The target is an HTH LytTR-type domain-containing protein from Coriobacteriales.

Target sequence: MMMSTSHLTVQRGSALVRLPLASIIYLESQHHYLVIHTPSGAFRLREKISAYAARLAGEGFTRIHRYYVVNDAWVSRRSAAAVELTTGDQLPVGRRYRL

Starting minibinder: SPEEEEEDREAARTLAAAEQGAPRDEAAYLRLVAKLASGRRLSRSERRLFRFYSRQFLRYYEIQ

Modelled complex:
């Protein structure tokens, strides 16, 4: 059971990978894959972003776009149209995700 | 600054131990991650330690 942990456990082929939530910068939906971006590299899974958005909502992650979920800890600036990450990357905020 | 120099020396000691086969120090790794998430720069030894941990991690569970 993964209740209230600081890690996300994902399966890649036959291996399990434990990702500290703090190391997850953002999630991206891409070509039927969920891409988990970390400063160590990216992890590509055959999963739906909506399922992960729901699991992570109480953990400081925010759905900002149908294609993006961000970790609030990695956000440097927020506007109605965009989120800037501390990495320097910028992600769009979808019209239906504006507050 | 003295605090930055101490952090660098601590990272250097951790890296040396890791190069000799010590398991990954999760607390040390998470401290580096927190620095990166805050937009702060890593010191020289901290960058070396982060690359060492990242390379081992990615090599074992490589993404294609």

Every structure and outcome here comes from computational prediction, and none has been confirmed by experiment.

What does p.Ser43Thr do in a loop of the binder?

Result: The substitution is predicted to be harmless. Neither serine nor threonine keeps a steady contact with the target, so the added methyl group has little to affect. The starting design remains the current lead.

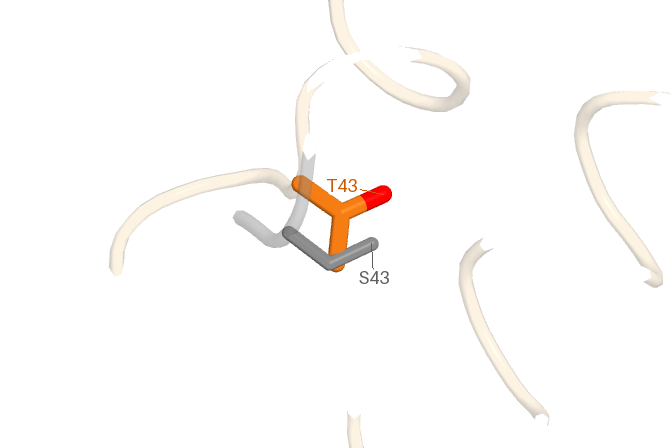
The p.Ser43Thr site, with no target residue close enough to draw; close-ups show old side chains in gray, new ones in orange and target residues in blue. The close-ups each come from a single predicted structure, whose polar contacts are dashed; the discussion ignores those that don't recur across predictions.

How does the binder's second helix respond to p.Ala37Leu?

Result: This is predicted to be severely damaging. Ala37 rests against target Trp74 while its backbone hydrogen-bonds to target Thr86. With leucine, the model finds no reliable binding arrangement, which suggests too little room for a long side chain.

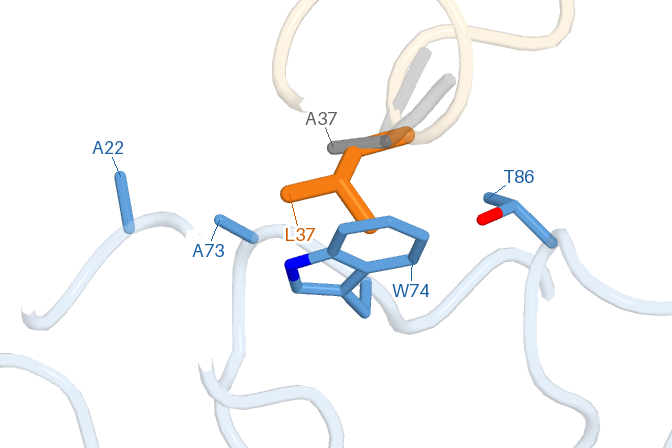
p.Ala37Leu laid onto the earlier pose, beside target Ala22, Ala73, Trp74 and Thr86.

What about p.Leu30Val, in the same helix?

Result: The variant underperforms in silico. Leu30 packs against target Pro20, whereas valine only grazes Thr5, Pro20 and Ala22. Binder Tyr29 picks up contact with Pro20, but apparently cannot make up for leucine's nonpolar reach.

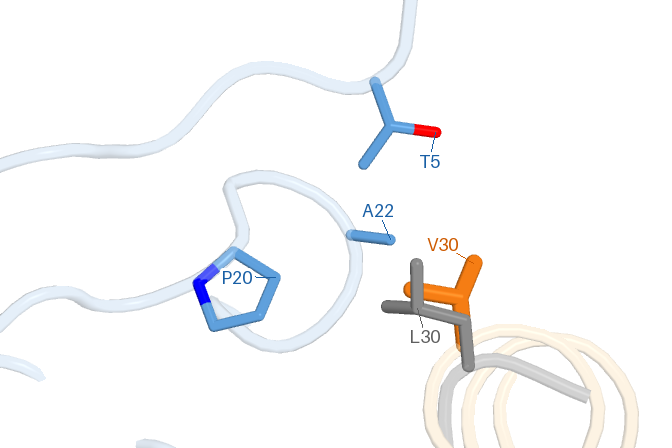
p.Leu30Val with target Thr5, Pro20 and Ala22.

What happens in the binder's C-terminal loop with p.Phe57Trp/p.Ile63Phe?

Result: The pair is predicted to be tolerated. Phe57 lies against target Phe43 and Ile63 against target Arg12, and neither replacement holds a steady contact. These two contacts therefore seem dispensable in the starting design, which stays the current lead.

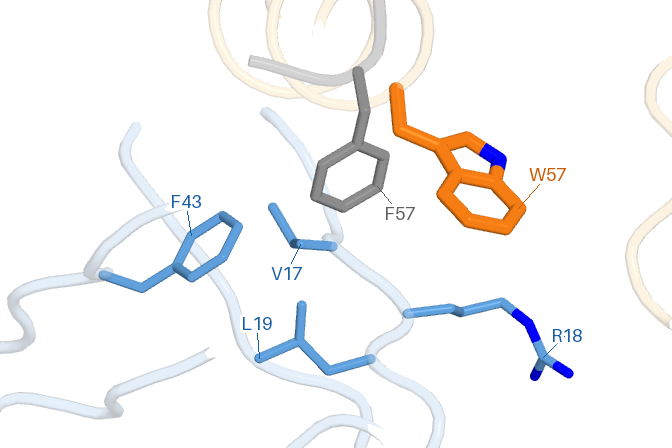
p.Phe57Trp with target Val17, Arg18, Leu19 and Phe43.

And p.Ile63Val on its own?

Result: By the score, little changes. The shorter valine loses isoleucine's contact with target Arg12, again suggesting that this contact contributes little.

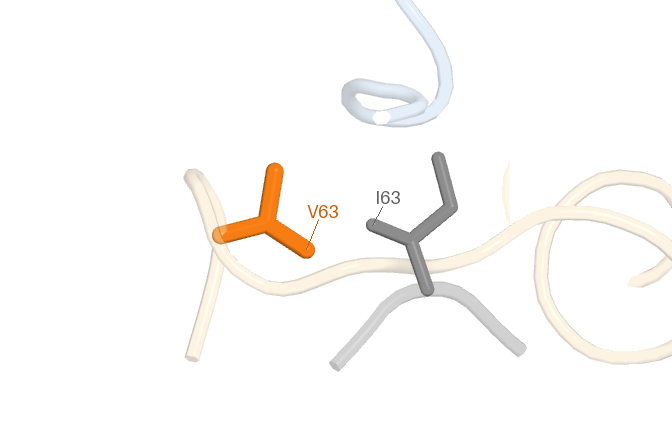
p.Ile63Val, with the old binder laid onto the new pose and no target residue close enough to draw.

Back in the second helix, what is the effect of p.Leu36Ala?

Result: It is predicted to destabilize the complex. Both leucine and alanine touch target Trp74, so the partner is unchanged. The likely difference is area, since a methyl group covers much less of the broad indole ring.

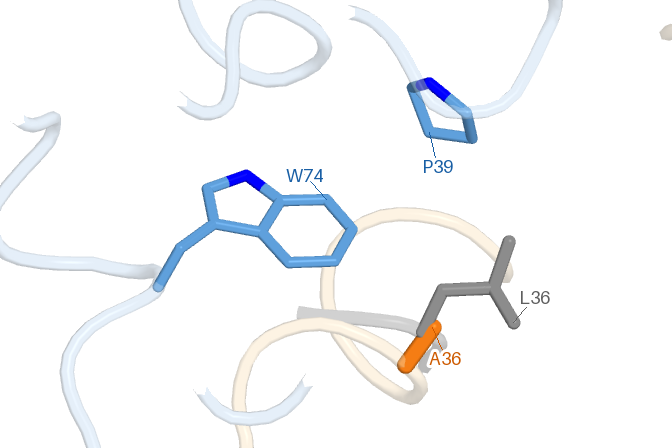
p.Leu36Ala with target Pro39 and Trp74.

How does p.Ala37Val/p.Phe50Leu fare across the second and third helices?

Result: The combination is predicted to be harmless, though it is not carried forward. Val37 keeps alanine's contacts with target Trp74 and Thr86 and adds Ala73. Leu50, like phenylalanine, meets target Pro39, and also touches Ser40. Binder Glu26 and Tyr29 gain packing, while Ser54 loses its hydrogen bond to target Ser40. In this pairing at least, position 37 accepts a compact branched residue.

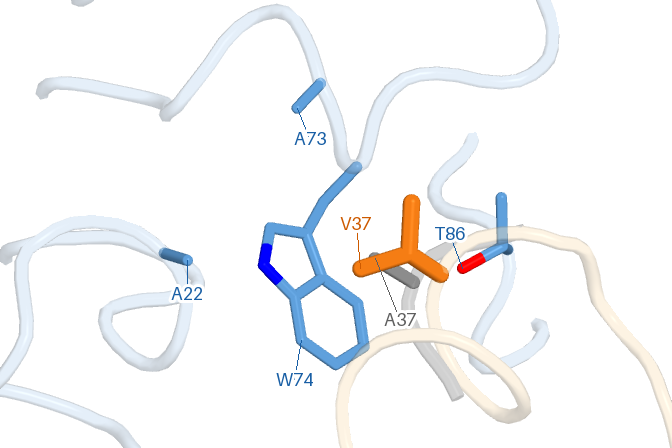
p.Ala37Val with target Ala22, Ala73, Trp74 and Thr86.

What follows from p.Tyr29Ser in the second helix?

Result: The variant is far inferior by the score. Tyr29 hydrogen-bonds to Ser40 in a target loop, and with serine no dependable complex emerges. Serine also has a hydroxyl, but probably cannot span the gap without the ring.

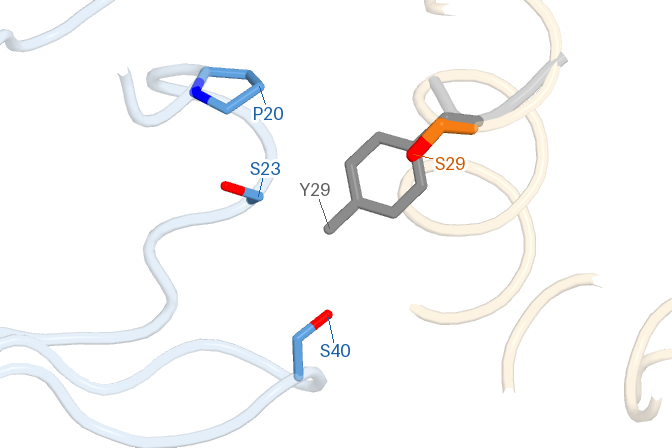
p.Tyr29Ser laid onto the earlier pose, beside target Pro20, Ser23 and Ser40.

What does the binder make of p.Val33Ala/p.Ile63Leu?

Result: These substitutions are predicted to be very harmful. Val33, in the second helix, sits against target Ala22 and Ser23, and Ile63 against Arg12; the variant cannot be placed with confidence. Since position 63 has tolerated other changes, suspicion falls on the lost bulk at 33, although neither substitution is tested alone.

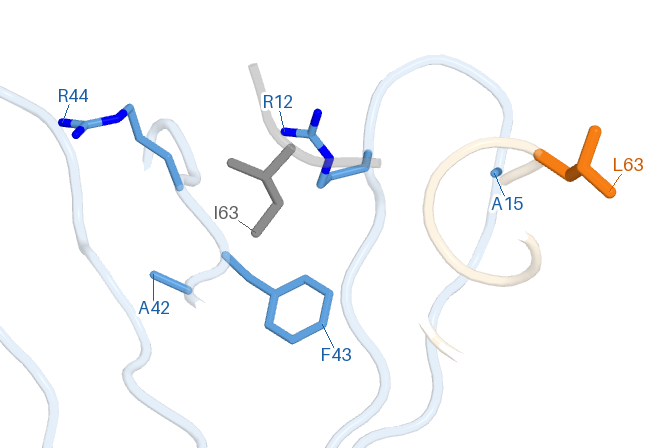
p.Ile63Leu laid onto the earlier pose, near target Arg12, Ala42, Phe43 and Arg44.

What comes of p.Glu4Asp/p.Leu58Pro, in the first helix and the C-terminal loop?

Result: The variant outperforms the starting design in silico and becomes the current lead. Position 4 has no steady target contact with either acid. Leu58 only brushes target Ser40 and Phe43, whereas Pro58 packs against Phe43. Binder Phe57 gains target Gly41 and Ala42, and binder Tyr61 gains Phe43. A better-seated loop is a plausible explanation, but the two substitutions' contributions cannot be separated.

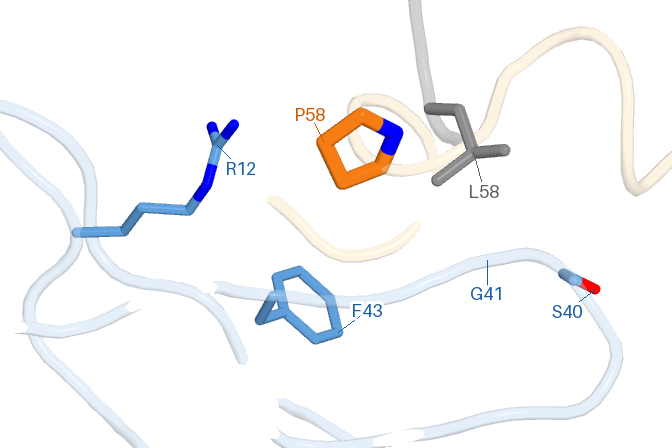
p.Leu58Pro with target Arg12, Ser40, Gly41 and Phe43.

On this new background, what does p.Val33Ile do?

Result: It is predicted to be harmful. Isoleucine keeps valine's contacts with target Ala22 and Ser23 and adds Pro39, but the binder shifts. Its loop gains contacts with target Leu16 and Leu19, while hydrogen bonds from binder Tyr29 and Ser54 to target Ser40, and from the Leu36 backbone to target Thr86, disappear. One extra carbon seems enough to push the helix out of place.

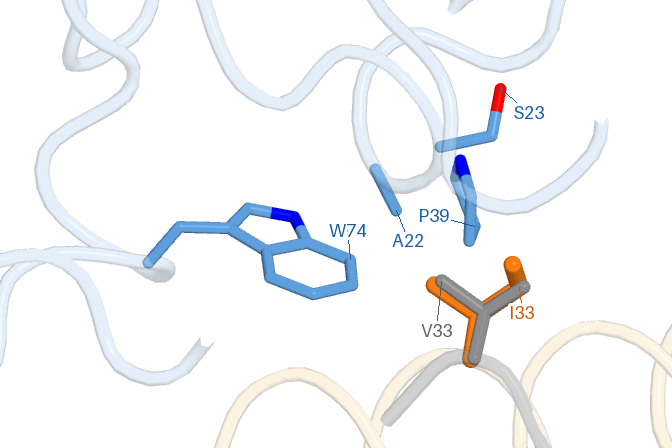
p.Val33Ile with target Ala22, Ser23, Pro39 and Trp74.

How about p.Ala37Asn/p.Phe57Tyr?

Result: A strong destabilization of the complex is predicted. In the current lead, Ala37 meets target Trp74 and Thr86, and Phe57 lies along target Ser40 through Phe43. The variant has no trustworthy pose. A larger, polar amide may fit poorly beside Trp74, but the tyrosine could also contribute.

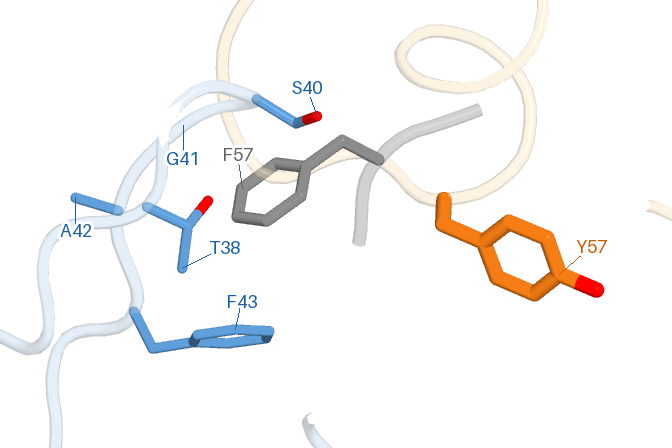
p.Phe57Tyr laid onto the earlier pose, beside target Thr38 and Ser40 through Phe43.

What happens to the second helix with p.Tyr29Arg/p.Ala34Leu?

Result: This variant underperforms badly in silico. Tyr29 supplies a hydrogen bond to target Ser40, Ala34 has no steady contact, and with both replaced the model cannot settle on a binding mode. Flexible, charged arginine may be a poor stand-in for tyrosine, though an effect of Leu34 cannot be excluded.

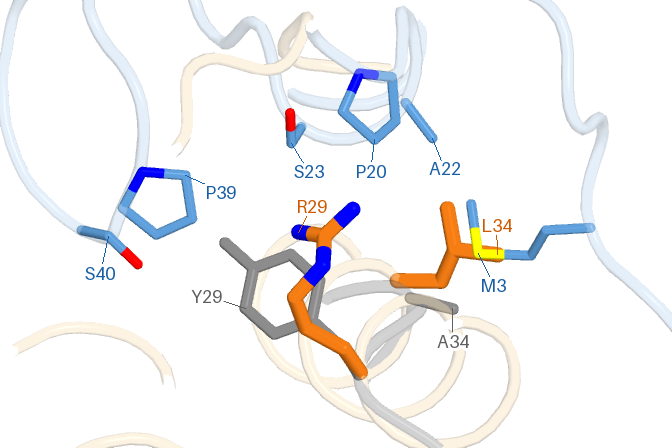
p.Tyr29Arg/p.Ala34Leu laid onto the earlier pose, near target Pro20, Ala22, Ser23, Pro39 and Ser40.

What is the effect of p.Arg24Phe, in the loop before the second helix?

Result: The substitution is predicted to be advantageous, and this variant becomes the current lead. Neither residue steadily touches the target, so any influence is presumably indirect. Binder Val33 gains target Trp74, and Phe57 trades target Gly41 and Ala42 for Leu19 and Thr38. Binder Glu26 loses its hydrogen bond to target His7. The contacts do not reveal why position 24 causes this.

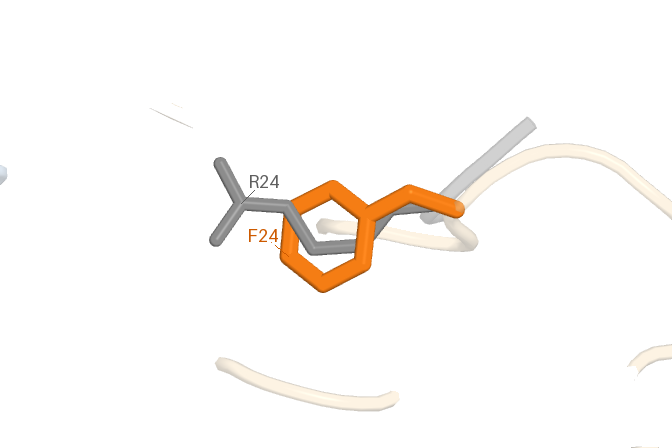
p.Arg24Phe, with no target residue close enough to draw.

What does p.Gln20Arg do in the first helix?

Result: It is predicted to be tolerated, leaving the current lead in place. Neither glutamine nor arginine engages the target steadily, and a new contact between binder Phe50 and target Ser40 brings no evident benefit.

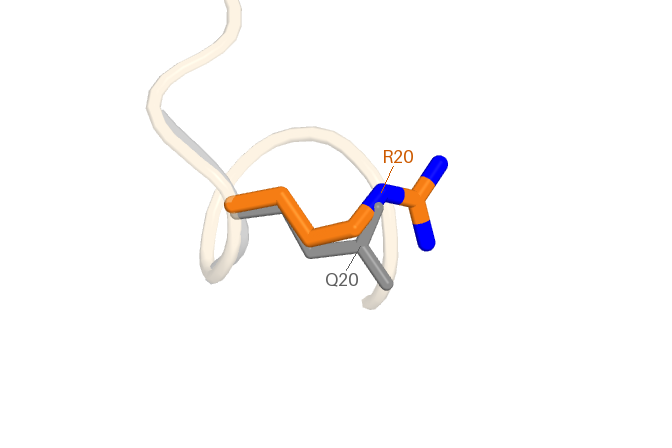
p.Gln20Arg, with no target residue close enough to draw.

And p.Glu26Gln, in the second helix?

Result: The change is predicted to be highly damaging. Both side chains merely skim target His7 and Pro20, so local contacts do not explain it. The binder's loop rearranges: Phe57, Pro58 and Tyr61 lose target Leu19, Val17 and Arg18, respectively, while Phe57 gains Gly41 and Tyr61 gains Leu19. Glutamate's negative charge may matter near the target's arginine-bearing strands, but that is conjecture.

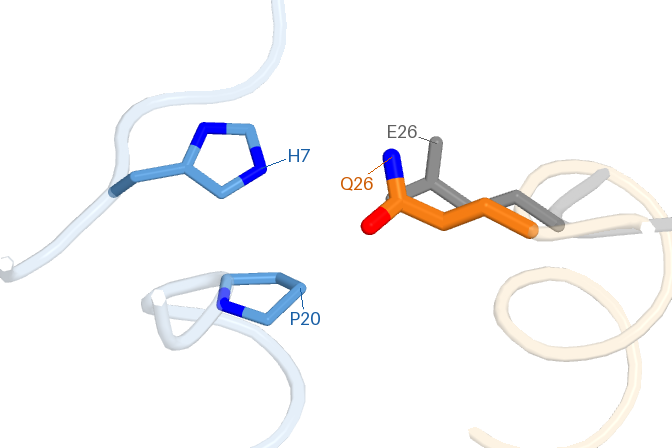
p.Glu26Gln with target His7 and Pro20.

How does p.Tyr29Ser/p.Tyr61Leu compare with the current lead?

Result: By the score, it is greatly inferior. Tyr29 hydrogen-bonds to target Ser40, while Tyr61 pairs backbone to backbone with target Arg18 and packs against Arg18 and Pro20. No convincing complex forms in the model. Serine at 29 was already very damaging alone, so this says little about Leu61.

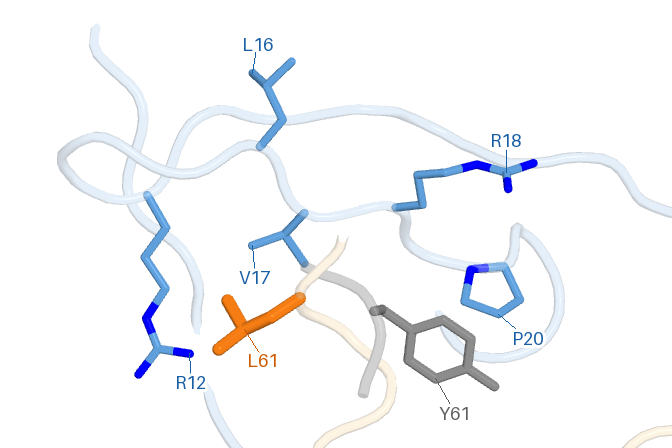
p.Tyr61Leu with target Arg12, Leu16, Val17, Arg18 and Pro20.

What about p.Phe57His/p.Pro58Lys in the C-terminal loop?

Result: The pair is predicted to be harmless, and the current lead stands. His57 keeps phenylalanine's contacts with target Thr38, Ser40 and Phe43 but loses Leu19, which binder Tyr61 picks up. Pro58 touches target Arg12 and Val17; lysine instead packs against Phe43 and hydrogen-bonds to the Ala42 backbone. Binder Glu26 regains its bond to target His7. The gains and losses appear to balance, so proline is not indispensable.

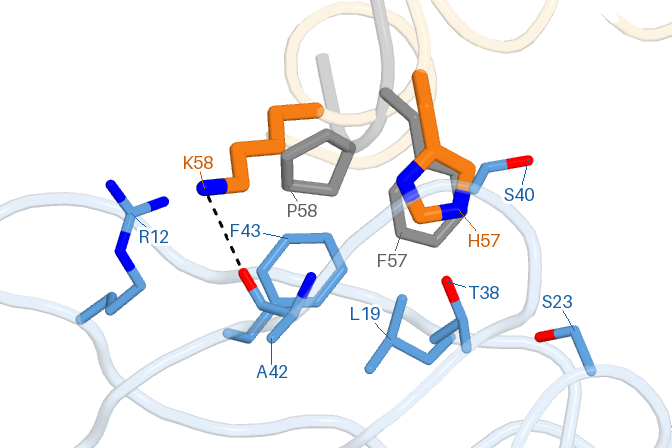
p.Phe57His/p.Pro58Lys with target Arg12, Leu19, Thr38, Ser40, Ala42 and Phe43.

The best design overall carries p.Glu4Asp/p.Arg24Phe/p.Leu58Pro. It far outperforms the starting design in silico, and its interface is predicted with confidence.

Final sequence: SPEDEEEDREAARTLAAAEQGAPFDEAAYLRLVAKLASGRRLSRSERRLFRFYSRQFPRYYEIQ

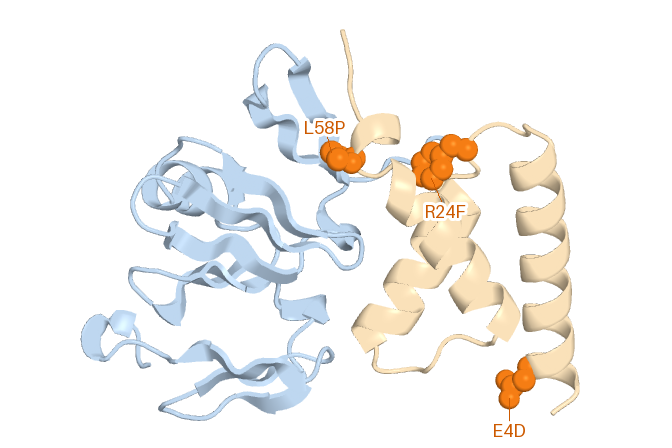
The final complex, with the target pale blue, the binder pale orange and side chains that differ from the start as orange spheres.

What, then, does this target want? The predictions favor a binder whose second helix carries closely sized side chains: Tyr29 reaching target Ser40, Leu30 covering Pro20, Val33 against Ser23 and Trp74, and Leu36 with a compact, nonpolar residue at 37 against Trp74, their backbones bonding to Thr86. They also favor glutamate at 26 and phenylalanine at 24, for reasons the contacts leave open.

In the third helix, a nonpolar residue at 50 meets target Pro39, and Ser54 bonds to Ser40. The C-terminal loop appears more adaptable: Phe57 and Pro58 can be exchanged together for polar residues, while Tyr61 and Ile63 pair through their backbones with target Arg18 and Leu16. The predictions argue against shortening binder residues 29, 30 or 36, resizing Val33, placing anything as large as leucine at 37, or turning Glu26 into a neutral amide.